User: My target is the LexA repressor from Paenibacillus, possibly just one domain of it: METLTKRQGEVLVAIDGFIKSHQYPPTVKELSILMGFASTSTTHSLLIQLEKKGYIHREESKPRAMKVLCQT

The starting binder is an antibody Fv: VH: QVQLQQPGSELVRPGASVKLSCKASGYVFTDYEIHWVKQRPGQGLEWIGNIFPGSGGTNYNEKFKRKATLTVDTSSNTAYMELSSLTSEDSAVYFCTVDQLHYWGQGTSVTVSS VL: DVVMTQTPLSLPVSLGDQASISCRSSQSLENEFGITFFHWYLQKPGQSPKLLIYKVSNLNSGVPDRFSGSGSGTDFTLKISRVEAEDLGVYFCSQSQEGKATFGGGTKLEIK

Predicted structure:
């Protein structure tokens, strides 16, 4: 299993924390606000990396269709 | 360790353009937004804009939208800022910075003189 | 744009003094998740800014614990408990609340 970069790990922790506190996953926009990113394209690019490495699963066409598969 | 390498100085003429470089190392280039900041001598800091190398997406301070153009070259881990139609008000030190402004380059001093 | 106002503009001190620098934002810096992207930097002559404190009160790695940050909403404070010679320079506050930064005008910490 491929190792996350520091930034990728930070995003995963934010997703997991959001799910634990809200009982549903964040939207891409909510995650951008949590991380302080200027653009949802930044968030989307990092989510693609997390999914490629097997740490999350998401369905791009559905809101909140994301789950954590592997915690670090 | 994170390093952002910038040339020390550029001397340019009014009306010309200059392309400033910021070569990154010590982290995954495509994972972090890169910001550019202007500092005129003895003055404060002005945010110019940022670029996300992972997507190429940019955001600009409205003040700089017609002045600055941000690009990246992911094959060389280098960010660029082009400043156009230079005037004496563009004489400043220009910094690149990453990780939500945690790590800064040493800055490039741009001098616009006739 | 979020305007950041620092006071004082100049802060003369003797070594060993306590120092306090204020920064006020034109609007609240707390986002809908209770996170405040407000930071403090020190810029020594001829150098780039160095991060001291991020997200109001968290010391950056390697920053001595004589530095502390506090505040909420629109009012923020940096304190130095015992000023040392290495602390001299210009201090900037900043906000990056939506990934877009604005900075205070700076406070010069200098010897009386």
């Amino acid at each position: 299993m491929e190792t996350l970069t520091k930034r990728q790990g930070e995003v995963l922790v934010a997703i997991d924390g959001f799910i634990k506190s809200h009982q549903y996953p964040p939207t891409v926009k909510e995650l951008s606000i949590l991380m302080g990113f200027a653009s949802t394209s930044t968030t989307h690019s990092l989510l693609i990396q997390l999914e490629k490495k097997g740490y999350i699963h998401r369905e791009e066409s559905k809101p909140r269709a994301m789950k954590v598969l592997c915690q670090t | 360790q994170v390093q952002l390498q910038q040339p020390g100085s550029e001397l340019v003429r009014p009306g010309a353009s200059v392309k400033l470089s910021c070569k990154a190392s010590g982290y995954v280039f495509t994972d972090y937004e890169i910001h550019w900041v202007k500092q005129r001598p003895g003055q404060g800091l002005e945010w110019i804009g940022n670029i996300f190398p992972g997507s190429g997406g940019t955001n600009y301070n409205e003040k700089f939208k017609r002045k600055a153009t941000l690009t990246v070259d992911t094959s060389s881990n280098t960010a660029y800022m082009e400043l156009s139609s230079l005037t004496s008000e563009d004489s400043a030190v220009y910094f690149c910075t990453v990780d939500q402004l945690h790590y800064w380059g040493q800055g490039t001093s741009v001098t616009v003189s006739s | 744009d979020v305007v950041m106002t620092q006071t004082p503009l100049s802060l003369p001190v003797s070594l060993g003094d306590q120092a306090s620098i204020s920064c006020r934002s034109s609007q609240s810096l707390e986002n809908e998740f209770g996170i405040t992207f407000f930071h403090w930097y020190l810029q020594k002559p001829g150098q780039s800014p160095k991060l001291l404190i991020y997200k109001v009160s968290n010391l950056n790695s390697g920053v001595p614990d004589r530095f502390s940050g506090s505040g909420s909403g629109t009012d923020f404070t940096l304190k130095i408990s015992r000023v040392e010679a290495e602390d001299l320079g210009v201090y900037f506050c900043s906000q990056s609340q939506e990934g877009k930064a604005t900075f205070g005008g700076g406070t010069k910490l200098e010897i009386k």

How does it sit on the target?

Advisor: The structures and effects on binding are all computed, not measured. H: and L: mark the antibody's heavy and light chains, each numbered sequentially, and target residues have no prefix.

H:Val28, H:Asp31 and H:Tyr32 gather around Thr5 and Arg7, and H:Asp99 forms a salt bridge with Arg7. H:Glu33, H:Phe52 and H:Ser55 meet the helix carrying Ser41 and Thr42. L:Phe33 and L:Ile35 cover a largely hydrophobic patch around Leu34, while L:Asn31, H:Gln100 and L:Gly99 hydrogen-bond to the nearby target backbone.

User: H:Tyr32 rests against Arg7, and H:Gly54 grazes Ser45. What happens with H:Tyr32 to Gln and H:Gly54 to Pro?

Advisor: This variant is predicted to stabilize the complex and becomes the parent sequence, the basis for further mutations. H:Gln32 hydrogen-bonds to Arg7, although H:Glu33 loses hold of Phe37 and Ala38. The proline makes no lasting contact but may stiffen its loop. Either mutation could account for the gain.

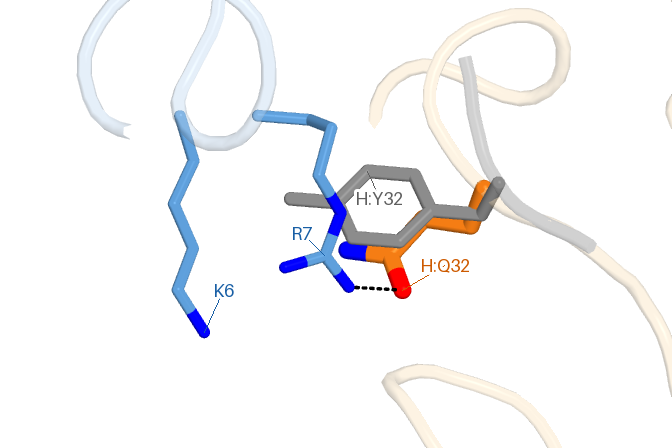
H:Tyr32 to Gln beside Lys6 and Arg7, with the old side chain gray, the new one orange and target residues blue. In every panel, a dashed line is a polar contact in that particular model; the description keeps to bonds found in a majority of the models.

User: H:Glu33 hydrogen-bonds to Thr42, and H:Ser55 now just brushes Ser45. What about H:Glu33 to Val with H:Ser55 to Ala?

Advisor: The pair is predicted to destabilize the complex greatly and is dropped. No reliable binding arrangement emerges, so new contacts are unknown. Removing hydrogen-bonding groups opposite a polar surface is a plausible cause.

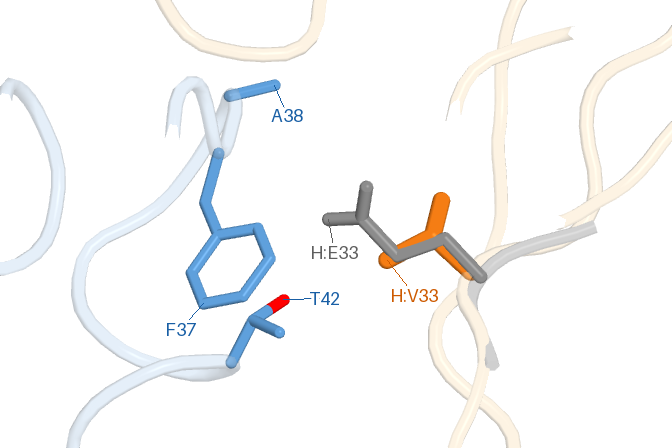
H:Glu33 to Val, overlaid on the parent's pose near Phe37, Ala38 and Thr42.

User: And H:Gln100 to Glu? The glutamine hydrogen-bonds to the Met35 backbone.

Advisor: That is predicted to destabilize the complex, so glutamine stays. The glutamate only skims Arg7, Met35 and Phe37. Unlike an amide, its carboxylate cannot donate a hydrogen bond to a backbone carbonyl, and here it apparently finds nothing to compensate.

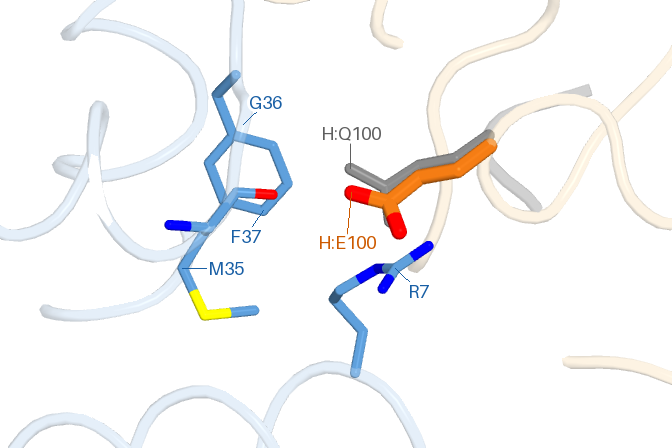
H:Gln100 to Glu among Arg7, Met35, Gly36 and Phe37.

User: L:Ile35 lies against Leu34, and L:Ser96 scarcely reaches Gly36. How do L:Ile35 to Val and L:Ser96 to Gly fare?

Advisor: Predicted stability is about the same, and the parent sequence stands. The shorter valine keeps only light contact with Leu34, and the glycine has no steady partner. H:Glu33 regains its bond to the Ala38 backbone while H:Asp31 loses its bond to the Arg7 backbone, so small shifts may cancel.

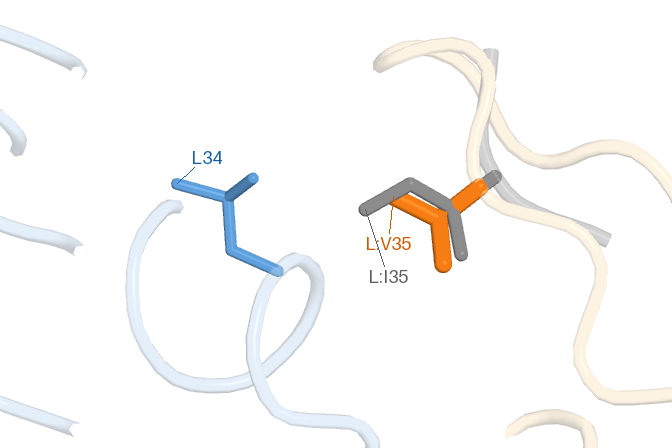
L:Ile35 to Val next to Leu34.

User: H:Asp31 hydrogen-bonds to Thr5 and the Arg7 backbone. L:Glu32 touches Ile33 and sits near the like-charged Glu30. What do H:Asp31 to Gly and L:Glu32 to Pro do?

Advisor: They are predicted to destabilize the complex, and neither is kept. The glycine hardly reaches Thr5 and Arg7, and the proline only grazes Ile33. Losing the aspartate's bonds may outweigh any relief of charge repulsion, though the proline could also be costly.

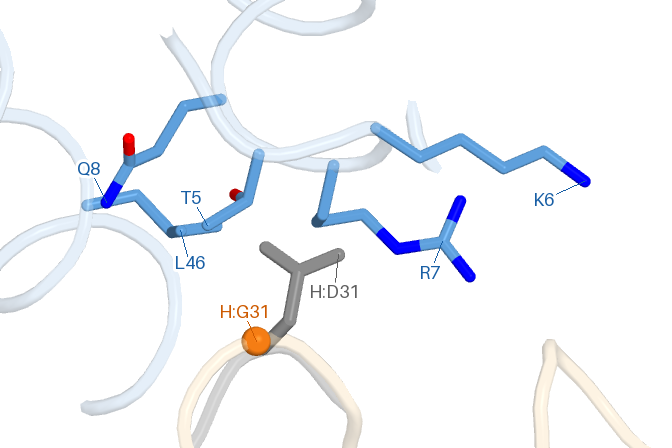
H:Asp31 to Gly with Thr5, Arg7, Gln8 and Leu46.

User: L:Phe33 nestles among Phe18, Glu30, Ile33 and Leu34. What about L:Phe33 to Trp?

Advisor: Tryptophan is predicted to destabilize the complex, so phenylalanine remains. The larger ring keeps those neighbors and adds His22, while H:Phe52 loses contact with Leu46. The contacts don't clearly explain the result, but the extra bulk may shift the fit.

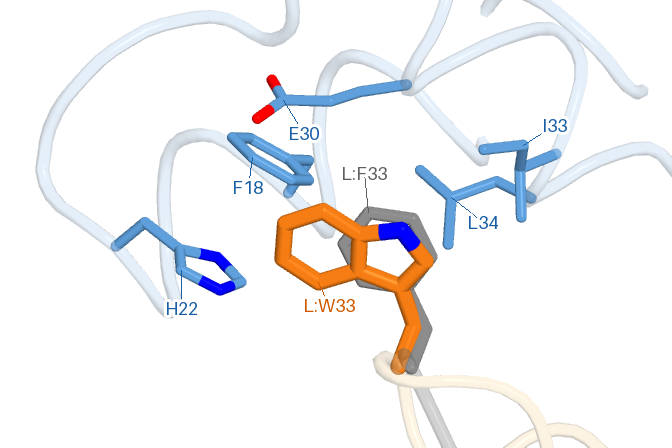
L:Phe33 to Trp amid Phe18, His22, Glu30, Ile33 and Leu34.

User: L:Asn31 leans on Ile33 and hydrogen-bonds to its backbone, and L:Lys100 brushes Ala38. What follows from L:Asn31 to Asp and L:Lys100 to Arg?

Advisor: This variant is predicted to destabilize the complex severely and is set aside. It cannot be placed on the target with confidence. Aspartate lacks asparagine's hydrogen-bond donor and adds negative charge in the region of Glu30, which could matter, but the arginine's share is unknown.

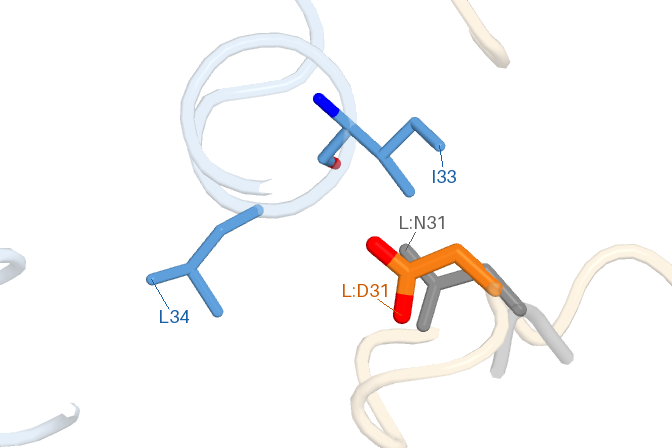
L:Asn31 to Asp, superimposed on the parent's pose beside Ile33 and Leu34.

User: H:Phe52 lies across Thr42, Ser45 and Leu46, while H:Gly57 has no steady contact. How about H:Phe52 to Ser with H:Gly57 to Thr?

Advisor: Together they are predicted to stabilize the complex, and both enter the parent sequence. H:Ser52 hydrogen-bonds to Ser41 and Thr42, including the latter's backbone, and H:Thr57 lightly touches Ser39 and Ser41. H:Glu33 recovers Phe37 and Ala38, while H:Gln32 loses its bond to Arg7. A small hydroxyl side chain plausibly suits this hydroxyl-rich helix, although the threonine may contribute too.

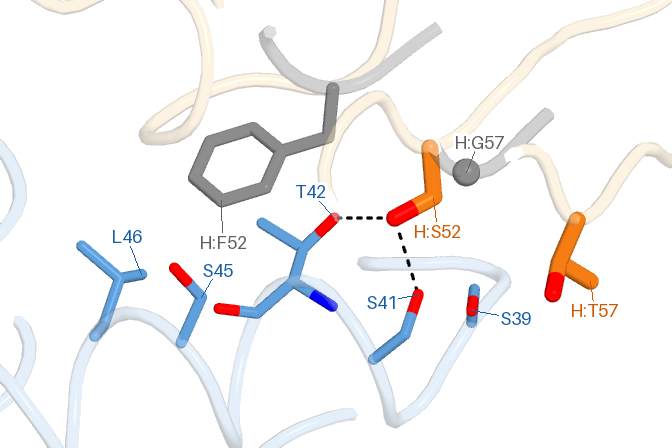
H:Phe52 to Ser and H:Gly57 to Thr facing Ser39, Ser41, Thr42, Ser45 and Leu46.

User: With H:Ser52 bonded to Ser41 and Thr42, and L:Ile35 against Leu34, what do H:Ser52 to His and L:Ile35 to Phe give?

Advisor: A large destabilization is predicted, so the parent sequence is retained. Histidine touches Ser41 and Thr42 without hydrogen-bonding, H:Ser55 loses its bond to Ser41, and H:Pro54 comes away from Ser45. The phenylalanine still meets Leu34. Crowding at the helix seems likely, though neither mutation is tested alone.

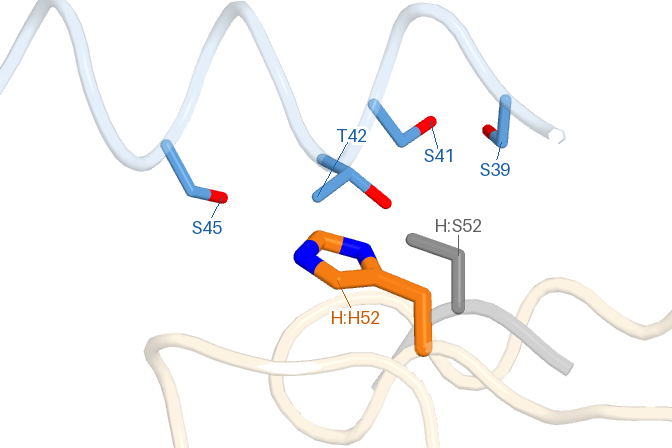
H:Ser52 to His near Ser39, Ser41, Thr42 and Ser45.

User: H:Gln32 now only skims Arg7 and Thr42. What does H:Gln32 to Tyr do?

Advisor: Restoring the starting residue is predicted to stabilize the complex, and this variant becomes the parent sequence. The ring lies against Arg7, and hydrogen bonds appear from H:Asp31 to Gln8, H:Glu33 to Thr42, and H:Gln100 to the Gly36 backbone. Tyrosine may help seat its neighbors. The earlier gain could therefore have come from H:Pro54, or glutamine may have suited only the earlier surroundings.

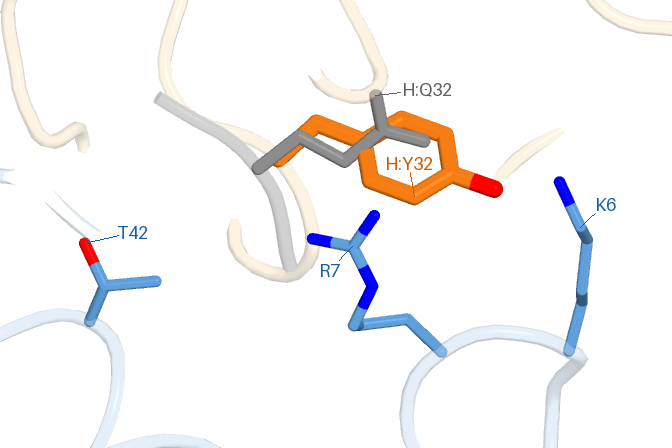
H:Gln32 to Tyr alongside Lys6, Arg7 and Thr42.

User: H:Val28 contacts Thr5, and H:Gln100 bonds to the backbone of Met35 and Gly36. What about H:Val28 to Thr plus H:Gln100 to Glu?

Advisor: The complex is predicted to be about as stable as before, and neither is adopted. The threonine only grazes Thr5. This time the glutamate forms a salt bridge with Arg7 and rests on Phe37, which may offset the lost backbone bonds.

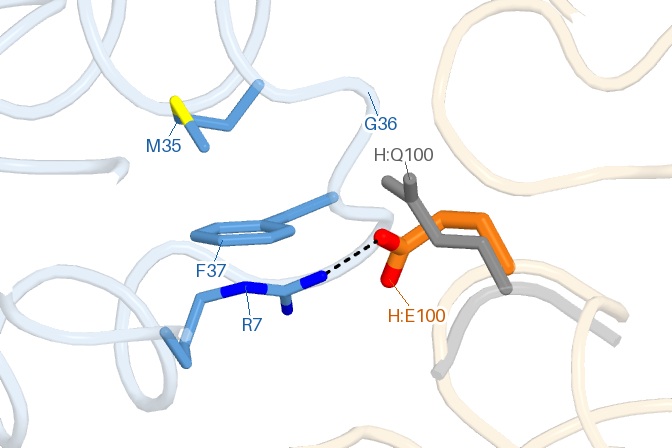
H:Gln100 to Glu with Arg7, Met35, Gly36 and Phe37.

User: H:Asn59 brushes Ala38, and H:Tyr103 just reaches Lys6. How do H:Asn59 to Gly and H:Tyr103 to Ser compare?

Advisor: They leave predicted stability essentially unchanged and are not carried forward. Neither new residue holds a contact with the target, suggesting that these marginal touches contribute little.

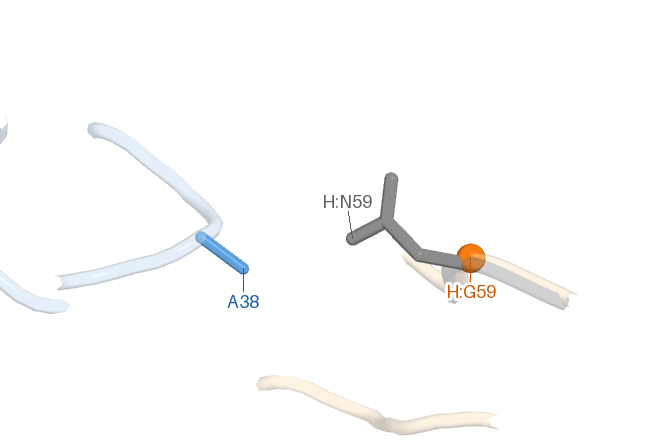
H:Asn59 to Gly near Ala38.

User: H:Val28 sits on Thr5, and L:Phe37 on Met35 and Gly36. What happens with H:Val28 to Phe and L:Phe37 to Trp?

Advisor: The combination is predicted to destabilize the complex and is discarded. H:Phe28 meets Gln49 instead of Thr5, and L:Trp37 keeps the same partners, while L:Glu32 comes close to Glu30. Either larger ring might nudge the antibody into that repulsion.

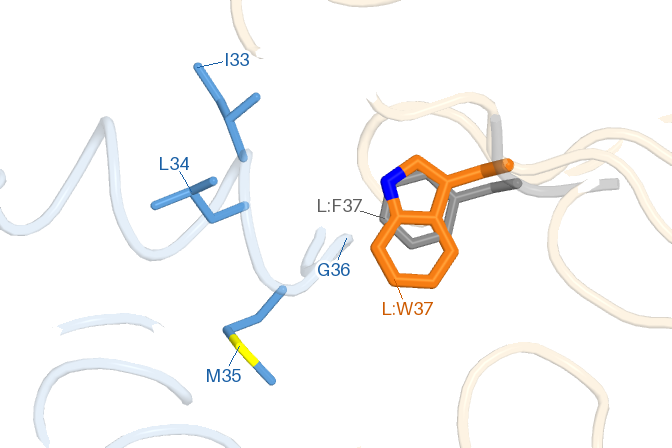
L:Phe37 to Trp beside Ile33, Leu34, Met35 and Gly36.

User: And H:Val28 to Thr alone, at that Thr5 contact?

Advisor: It is predicted to be roughly neutral, so valine stays. The similarly shaped threonine touches Thr5 more lightly, apparently at little cost. This suggests that H:Glu100 is also near neutral when paired with it.

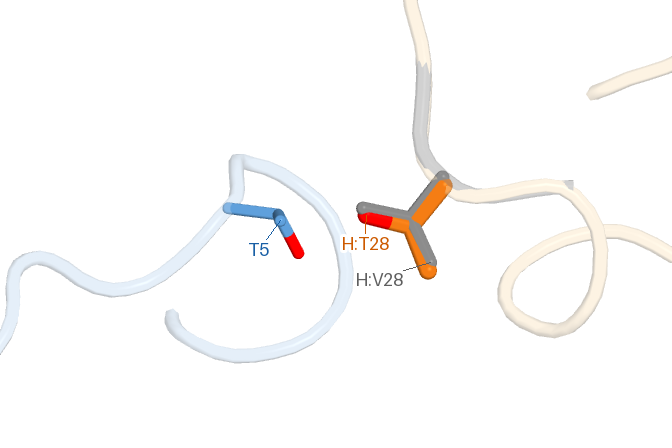
H:Val28 to Thr next to Thr5.

User: L:Phe33 covers Phe18, Glu30, Ile33 and Leu34, and L:Gly99 bonds backbone to backbone with Gly36. What of L:Phe33 to Lys and L:Gly99 to Tyr?

Advisor: These mutations are predicted to destabilize the complex strongly and are rejected. No dependable pose results. Lysine probably covers the hydrophobic patch poorly, and tyrosine may obstruct the close backbone approach that glycine allows.

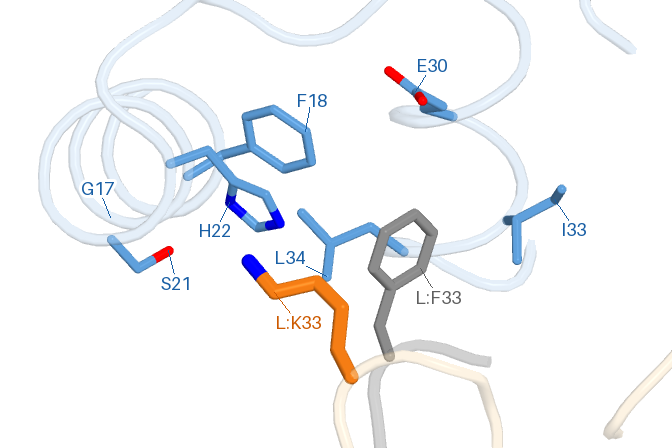
L:Phe33 to Lys, laid onto the parent's pose near Phe18, Glu30, Ile33 and Leu34.

User: Which design comes out best overall?

Advisor: It is the current parent sequence: VH: QVQLQQPGSELVRPGASVKLSCKASGYVFTDYEIHWVKQRPGQGLEWIGNISPPSGTTNYNEKFKRKATLTVDTSSNTAYMELSSLTSEDSAVYFCTVDQLHYWGQGTSVTVSS VL: DVVMTQTPLSLPVSLGDQASISCRSSQSLENEFGITFFHWYLQKPGQSPKLLIYKVSNLNSGVPDRFSGSGSGTDFTLKISRVEAEDLGVYFCSQSQEGKATFGGGTKLEIK

It differs from the start by H:Phe52 to Ser, H:Gly54 to Pro and H:Gly57 to Thr. Together these are predicted to stabilize the complex greatly, and the interface is modelled with confidence.

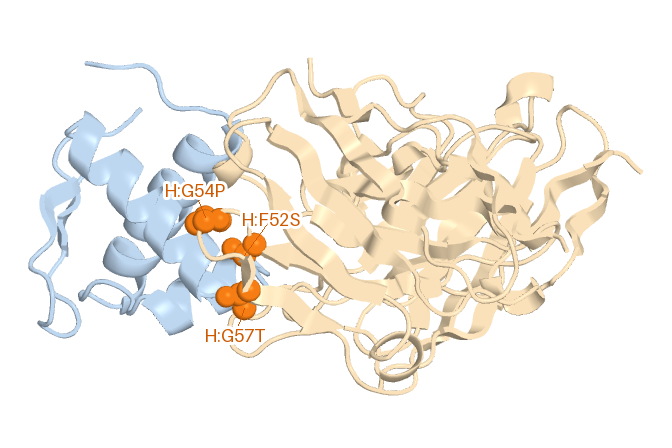
The whole final complex, with the target pale blue, the binder pale orange and side chains that differ from the start as orange spheres.

User: What does this target want from a binder?

Advisor: At the Ser41 and Thr42 helix, the predictions favor hydrogen-bonding partners: H:Glu33 and small serines at H:52 and H:55, in a loop that also carries H:Pro54 and H:Thr57. Around Arg7, they favor aromatic H:Tyr32 with acidic H:Asp31 and H:Asp99. The hydrophobic patch suits L:Phe33 and an aliphatic residue at L:35, with L:Phe37 alongside. The backbone from Ile33 to Gly36 is met by the amides of L:Asn31 and H:Gln100 and by compact L:Gly99.

The predictions disfavor tryptophan at L:33, and glutamate at H:100 where it gains no compensating contact. Less certainly, because the evidence comes from paired mutations, they argue against bulk at H:52 or L:99, charge at L:31 or L:33, and removing the acidic side chains at H:31 and H:33.